Editing an antibody Fv against a Rho termination factor N-terminal domain-containing protein

The target, from Paenibacillaceae, had this sequence: MIVTPNLIAVNHNGHRYVPGEEFEIDRAGYARIAGHLDVIDDEDKPAAEKPLEKQSVAELKAYAELHNIDLGDADKKPAILAAILAAQQAGGAPNGGTGDGDQQ

The starting antibody Fv was: VH: QVQLVETGGGLVQPGGSLRLSCEASEITISEYVMTWVRQAPGKGLEWVSLITKSGIVILSDSLKGRFTVSRDNSKNTMNLEMNSLRAGDTAVYYCARIGRNDRDGLDVWGQGTTVTVSS VL: AIQLTQSPSSLSASVGDRVTITCQATHDIRNYLNWYQQKPGKAPKLLIYDASRLHTGVPSRFSGSGFGTTFTFTISSLQPEDIATYFCHQTFGLYEIFGPGTKVEIK

Backbone model:
């Protein structure tokens, strides 16, 4: 992980680092002095967001709720994903908002 | 009018835990997608999480394993449980609502509660 | 993950000036972009949703445009009460991301 001191200088492996200087530290070292450090980059952090087509059924359902996408009878991943992609292609909602309110 | 009020902020030591609550008035919180957004001093807005109407929680990738979100419909509250707190978690924490008419826009915000992580 | 940049990071303008802020996304996000105003010490307020649609009660001097990767936010005639930081926000991905903000000041 890449860190920097937050308020006061810290010593790590015989080197003194001041706030704003970045250095590499392992998890054990971080745990000892975490209160004095800000994390800049953590290579062990969870992976970045997957494309929608690789998300779980639950995550796709959450996406549909986030965007007010009506899934209708869709219960399986291919149908749920198809509904989401169709909504995204149509502009996802919003340009037709006044017209679309009457059709569903 | 519709109001969101955050509580539970305070001073906490690194490695500590804190629970924030967002209480809604004039709306039933479970009828909306609800979010947590934080802002470190002098910094920009950082999305933390959402909870859907059906109760599905999505957390920011960097906060998985440390933070959890829950909803208590009997109290009309959303909660943020923060564990293993670090100095980088120092921020004002806002709850916000996704509006039904303003698709995916955060149309109602609380005034925020301050979390300070300091040794 | 989809990243957002904003330019400029700050600006200073006179009352009555036209102000333009740009938000750029690393991926095509279609029109899934919102704009917020945050005054010092206050919570953010939604101004623009769906790239170009004005939220209820927002003055008409505010506008937004764009589609895909490049978006523009405009204040047609800057007013003293428009001193704030402005954020773009994308929701095309599962994770919601805010832009870094643009601070607007009066000369």

The site was mostly helical. The stretch from target A58 to H67 lay against both antibody chains, with E65 facing VH, while target E49 and Q88 met VL. Antibody residues carry VH or VL and are numbered sequentially along each chain; all others belong to the target. Every structure and binding effect here was computed, not measured. Each step was compared with the working design, the best one up to that point.

In the opening step, VL R30E likely disfavored complex formation. The arginine had hydrogen-bonded to the backbone of target Q88. Glutamate cannot donate such a bond, which may explain the result, but the variant had no reliable pose to inspect.

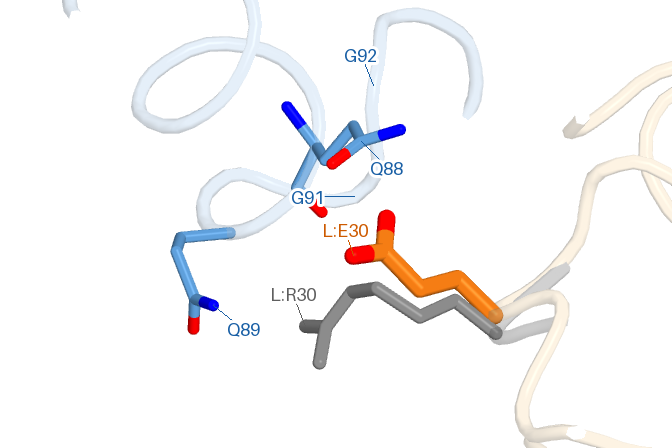
VL R30E near target Q88, Q89, G91 and G92, with the old side chain gray, the new one orange and target residues blue. Throughout, dashed lines are the polar contacts of just the one model drawn; a bond that most other predictions lack is treated as absent in the text.

With VL E96Q, the predicted interface was better, and the edit was kept. Both side chains only grazed target L66, while VH R103 gained a backbone hydrogen bond to N68. Removing a charge beside a leucine plausibly made that area easier to bury.

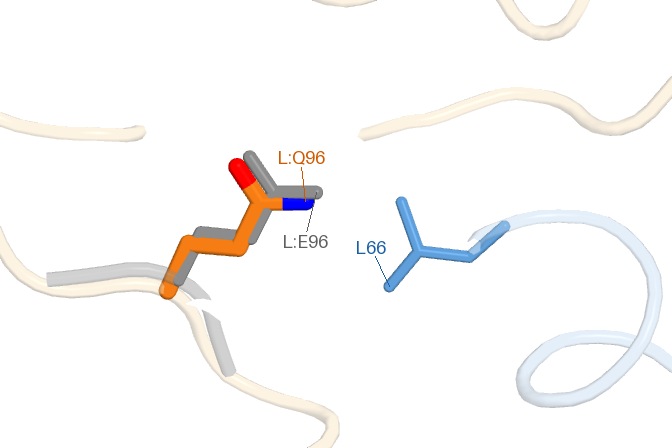
VL E96Q beside target L66.

Given VH D102T, the antibody was expected to bind no differently. Neither residue touched the target consistently. The pose shifted, bringing VL F67 onto A93 and VL Q96 onto L66 without evident benefit, and the edit was set aside.

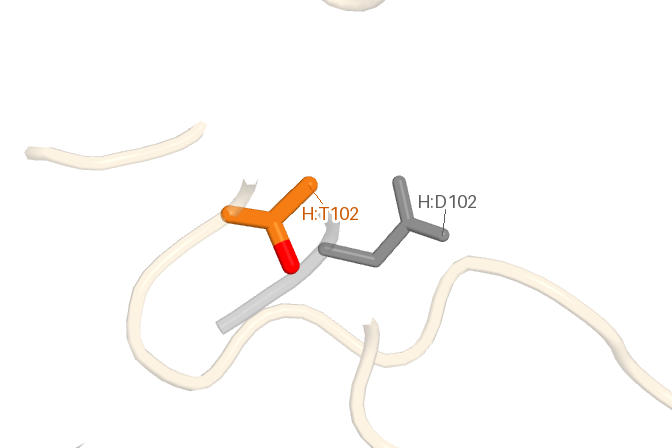
VH D102T, with no target residue close enough to draw.

The VL G93N variant looked like a better binder in the models and became the working design. Glycine had only brushed target E49 and Y63, whereas asparagine packed against E49. VL Y95 also gained a hydrogen bond to E59, and VL Q96 settled against L66. A small polar side chain apparently suited this polar edge.

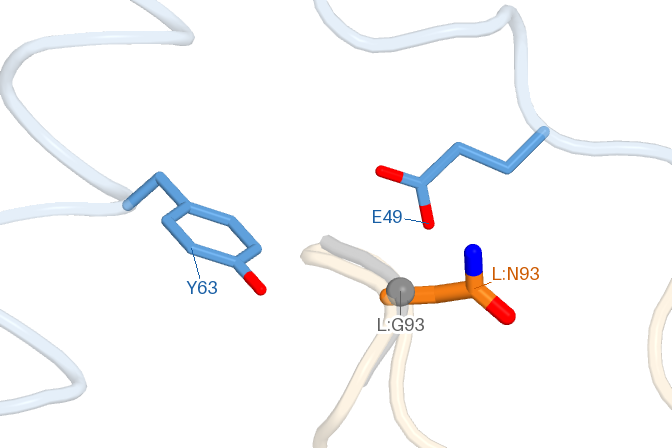
VL G93N with target E49 and Y63.

VH D104E + VL L94F likely disfavored complex formation strongly. The aspartate had contacted target L66 and hydrogen-bonded to H67, and the leucine had nestled against E59, A62 and Y63. Both replacements were larger, so crowding was possible, but no dependable pose emerged and neither edit could be blamed alone.

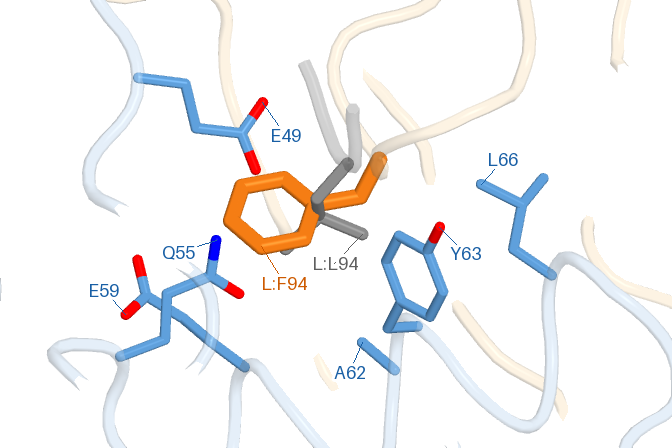
VL L94F among target E49, E59, A62, Y63 and L66.

With VL L94P, the predicted interface was far worse. In a different pose, proline lay against target A62 and L66, giving up E59, Y63 and the backbone hydrogen bond to E49. Proline has no backbone NH and restricts loop shape, so it probably could not stand in for leucine.

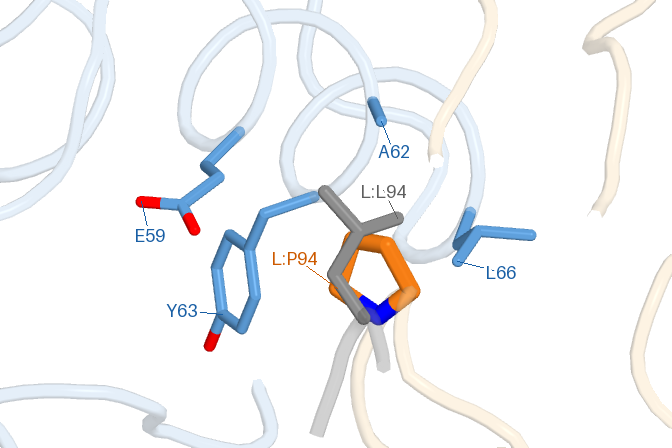
VL L94P with target E59, A62, Y63 and L66.

Given VH K53Y, the antibody was expected to bind about as well, and the edit was not kept. Tyrosine preserved both the packing on target E65 and the backbone hydrogen bond to it, suggesting that lysine's charge mattered little. As the pose shifted, VH I56 reached K61, while VL N93, L94 and Y95 lost contacts with E49.

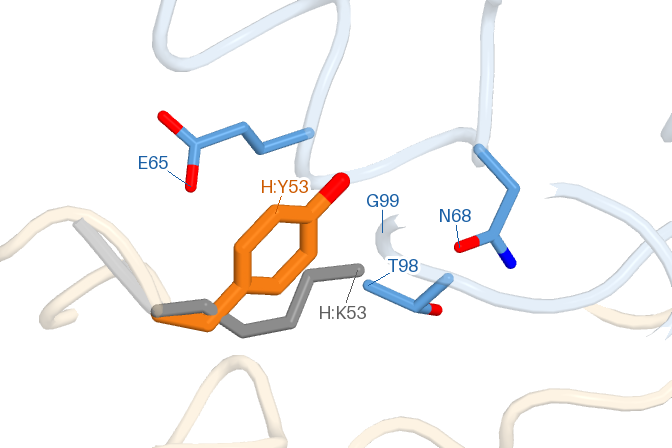
VH K53Y near target E65 and N68.

The VH I56L variant looked like a worse binder in the models. Isoleucine had covered target A58 and A62, but leucine reached only A58. The pose moved, VH T52 and S54 each lost a hydrogen bond to E65, and VL L94 lost its bond to E49. Branching close to the backbone seemed to fit this alanine-lined surface better.

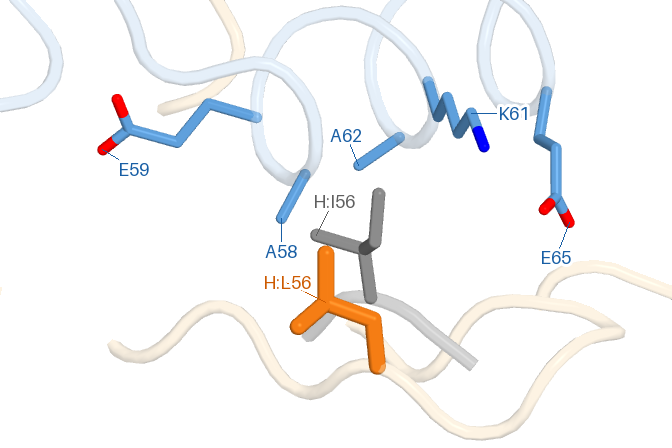
VH I56L against target A58, K61, A62 and E65.

VH V33N + VL Y32V likely disfavored complex formation. The asparagine traded packing on target E65 for a hydrogen bond to its backbone. The new valine contacted P94, leaving H67 and Q88, which the tyrosine ring had spanned. In the shifted pose, VH I98 also left L66, and VH R103 left H67 and N68. Either edit could have been responsible.

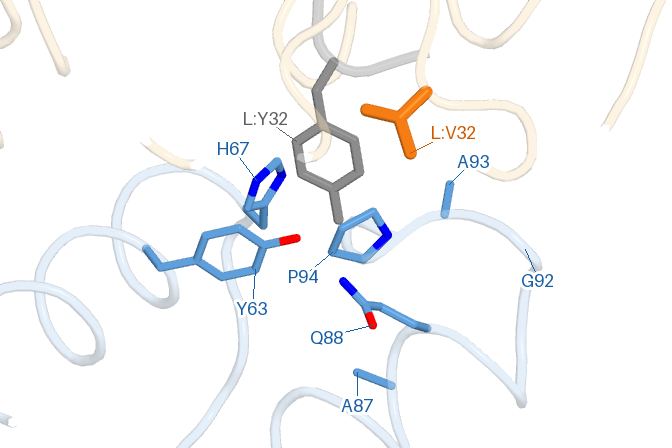
VL Y32V near target H67, Q88 and P94.

With VH V33A, the predicted interface was worse. Valine had rested on target E65, which alanine scarcely reached, and VH T52 and S54 each lost a hydrogen bond to it. The valine may have braced the glutamate's carbon chain, holding its charged tip in place.

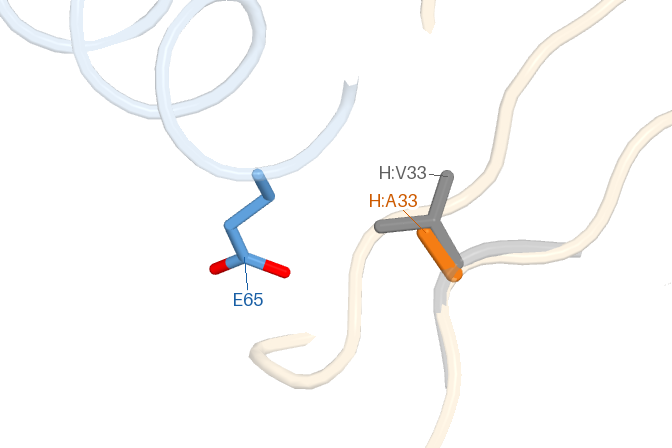
VH V33A beside target E65.

Given VL F92L, the antibody was expected to bind worse. The backbone hydrogen bond to target Y63 survived, but the packing on Q88 did not, and the pose shifted. The same E49 contacts vanished as with VH K53Y, where they had no apparent cost, so losing the ring against Q88 was the likelier cause.

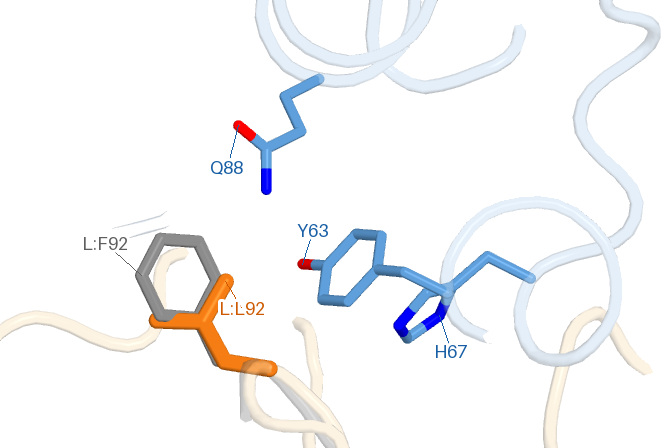
VL F92L with target Y63, H67 and Q88.

The VL L54R variant looked like neither a better nor a worse binder in the models. The pose shifted, but neither residue made lasting contact with the target, and leucine stayed.

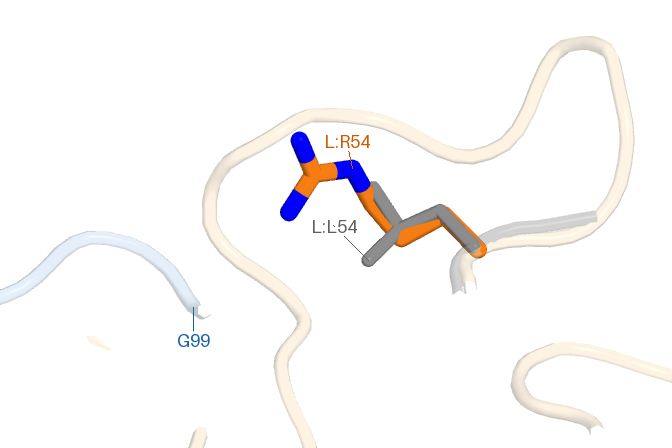
VL L54R near target G99.

VH D102T + VH G105A likely favored complex formation, and both were carried forward. The pose shifted, yet neither position held a steady contact before or after, so contacts did not explain the gain. Since VH D102T alone had been neutral, the alanine or the combination probably mattered, perhaps by restricting the shape of CDR-H3.

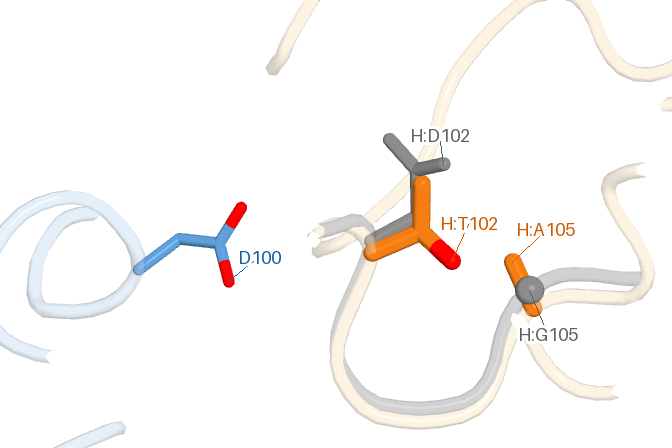
VH D102T + VH G105A near target D100.

With VH R100Y + VL L94F, the predicted interface was far worse. Tyrosine, like the arginine, only skimmed target N68. Phenylalanine kept E49, E59 and Y63 but lost A62, and VH D104 and VL Q96 both came off L66, although VL N93 gained a hydrogen bond to E49. Both pairs containing VL L94F had now fared badly, hinting that the ring fitted poorly, though it was never tested alone.

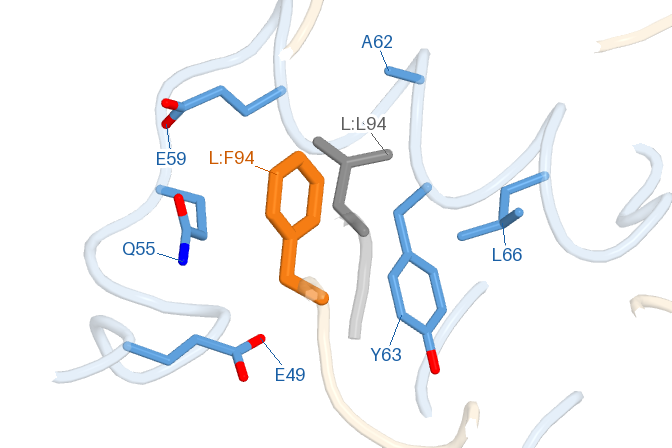
VL L94F with target E49, E59, A62, Y63 and L66.

Given VH I98T + VH D104G, the antibody was expected to bind better, and both edits joined the working design. Threonine withdrew from most of isoleucine's contact with target L66. Glycine gave up aspartate's packing and its bond to H67, forming a backbone-to-backbone hydrogen bond with L66 instead. In the shifted pose, VH V33 reached L66, VH I58 reached E59 and VH D61 reached P46, while hydrogen bonds to N68 and G91 were lost. Smaller residues may have let the helix seat more closely, but their separate contributions remained unknown.

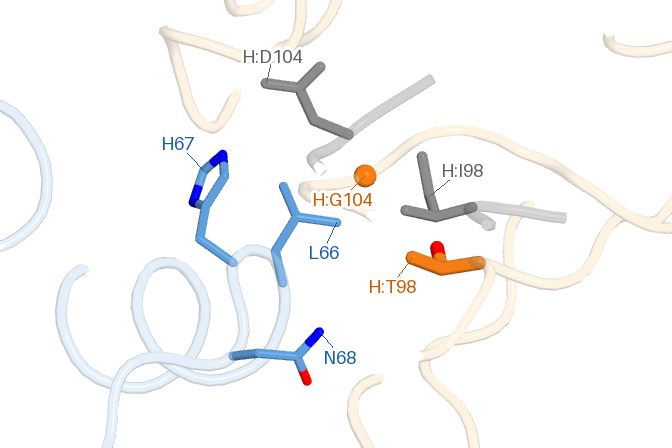
VH I98T + VH D104G with target L66, H67 and N68.

The VL R53Y variant looked like an equivalent binder in the models. Neither side chain engaged the target steadily, and arginine was retained.

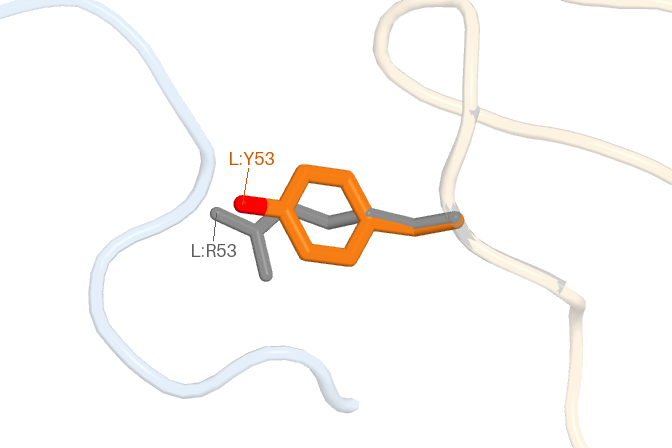
VL R53Y, with no target residue close enough to draw.

The best design overall carried VH I98T + D102T + D104G + G105A and VL G93N + E96Q. It had a confidently modeled interface and was predicted to bind far better than the starting Fv.

Its sequence was: VH: QVQLVETGGGLVQPGGSLRLSCEASEITISEYVMTWVRQAPGKGLEWVSLITKSGIVILSDSLKGRFTVSRDNSKNTMNLEMNSLRAGDTAVYYCARTGRNTRGALDVWGQGTTVTVSS VL: AIQLTQSPSSLSASVGDRVTITCQATHDIRNYLNWYQQKPGKAPKLLIYDASRLHTGVPSRFSGSGFGTTFTFTISSLQPEDIATYFCHQTFNLYQIFGPGTKVEIK

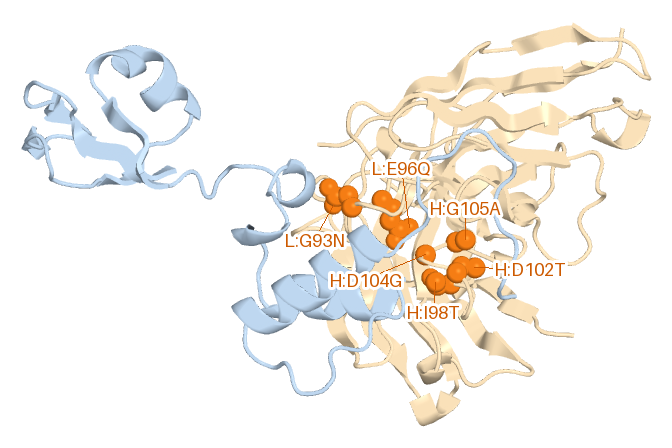
The final complex, with the target pale blue, the antibody pale orange and side chains that differ from the start as orange spheres.

For this target, the predictions favored a close fit along the helix from A58 to H67. Around target E65, they favored hydrogen bonds from VH T52 and S54 and the VH K53 backbone, supported by valine at VH 33. Target A62 and its neighbors suited mid-sized aliphatic side chains, namely isoleucine at VH 56 and leucine at VL 94. Near target L66, neutral glutamine at VL 96 and the small pair VH T98 and G104 were preferred, along with VH T102 and A105 away from direct contact.

Toward target Q88, the predictions favored phenylalanine at VL 92 and the hydrogen-bond donor VL R30, with VL Y32 also spanning H67 and Q88. The edge around target A48 and E49 suited asparagine at VL 93. They disfavored an acid at VL 30, proline and probably a bulky ring at VL 94, and trimming or reshaping the side chains that packed against target A62, E65 and Q88. Single edits at positions without steady contact made little predicted difference.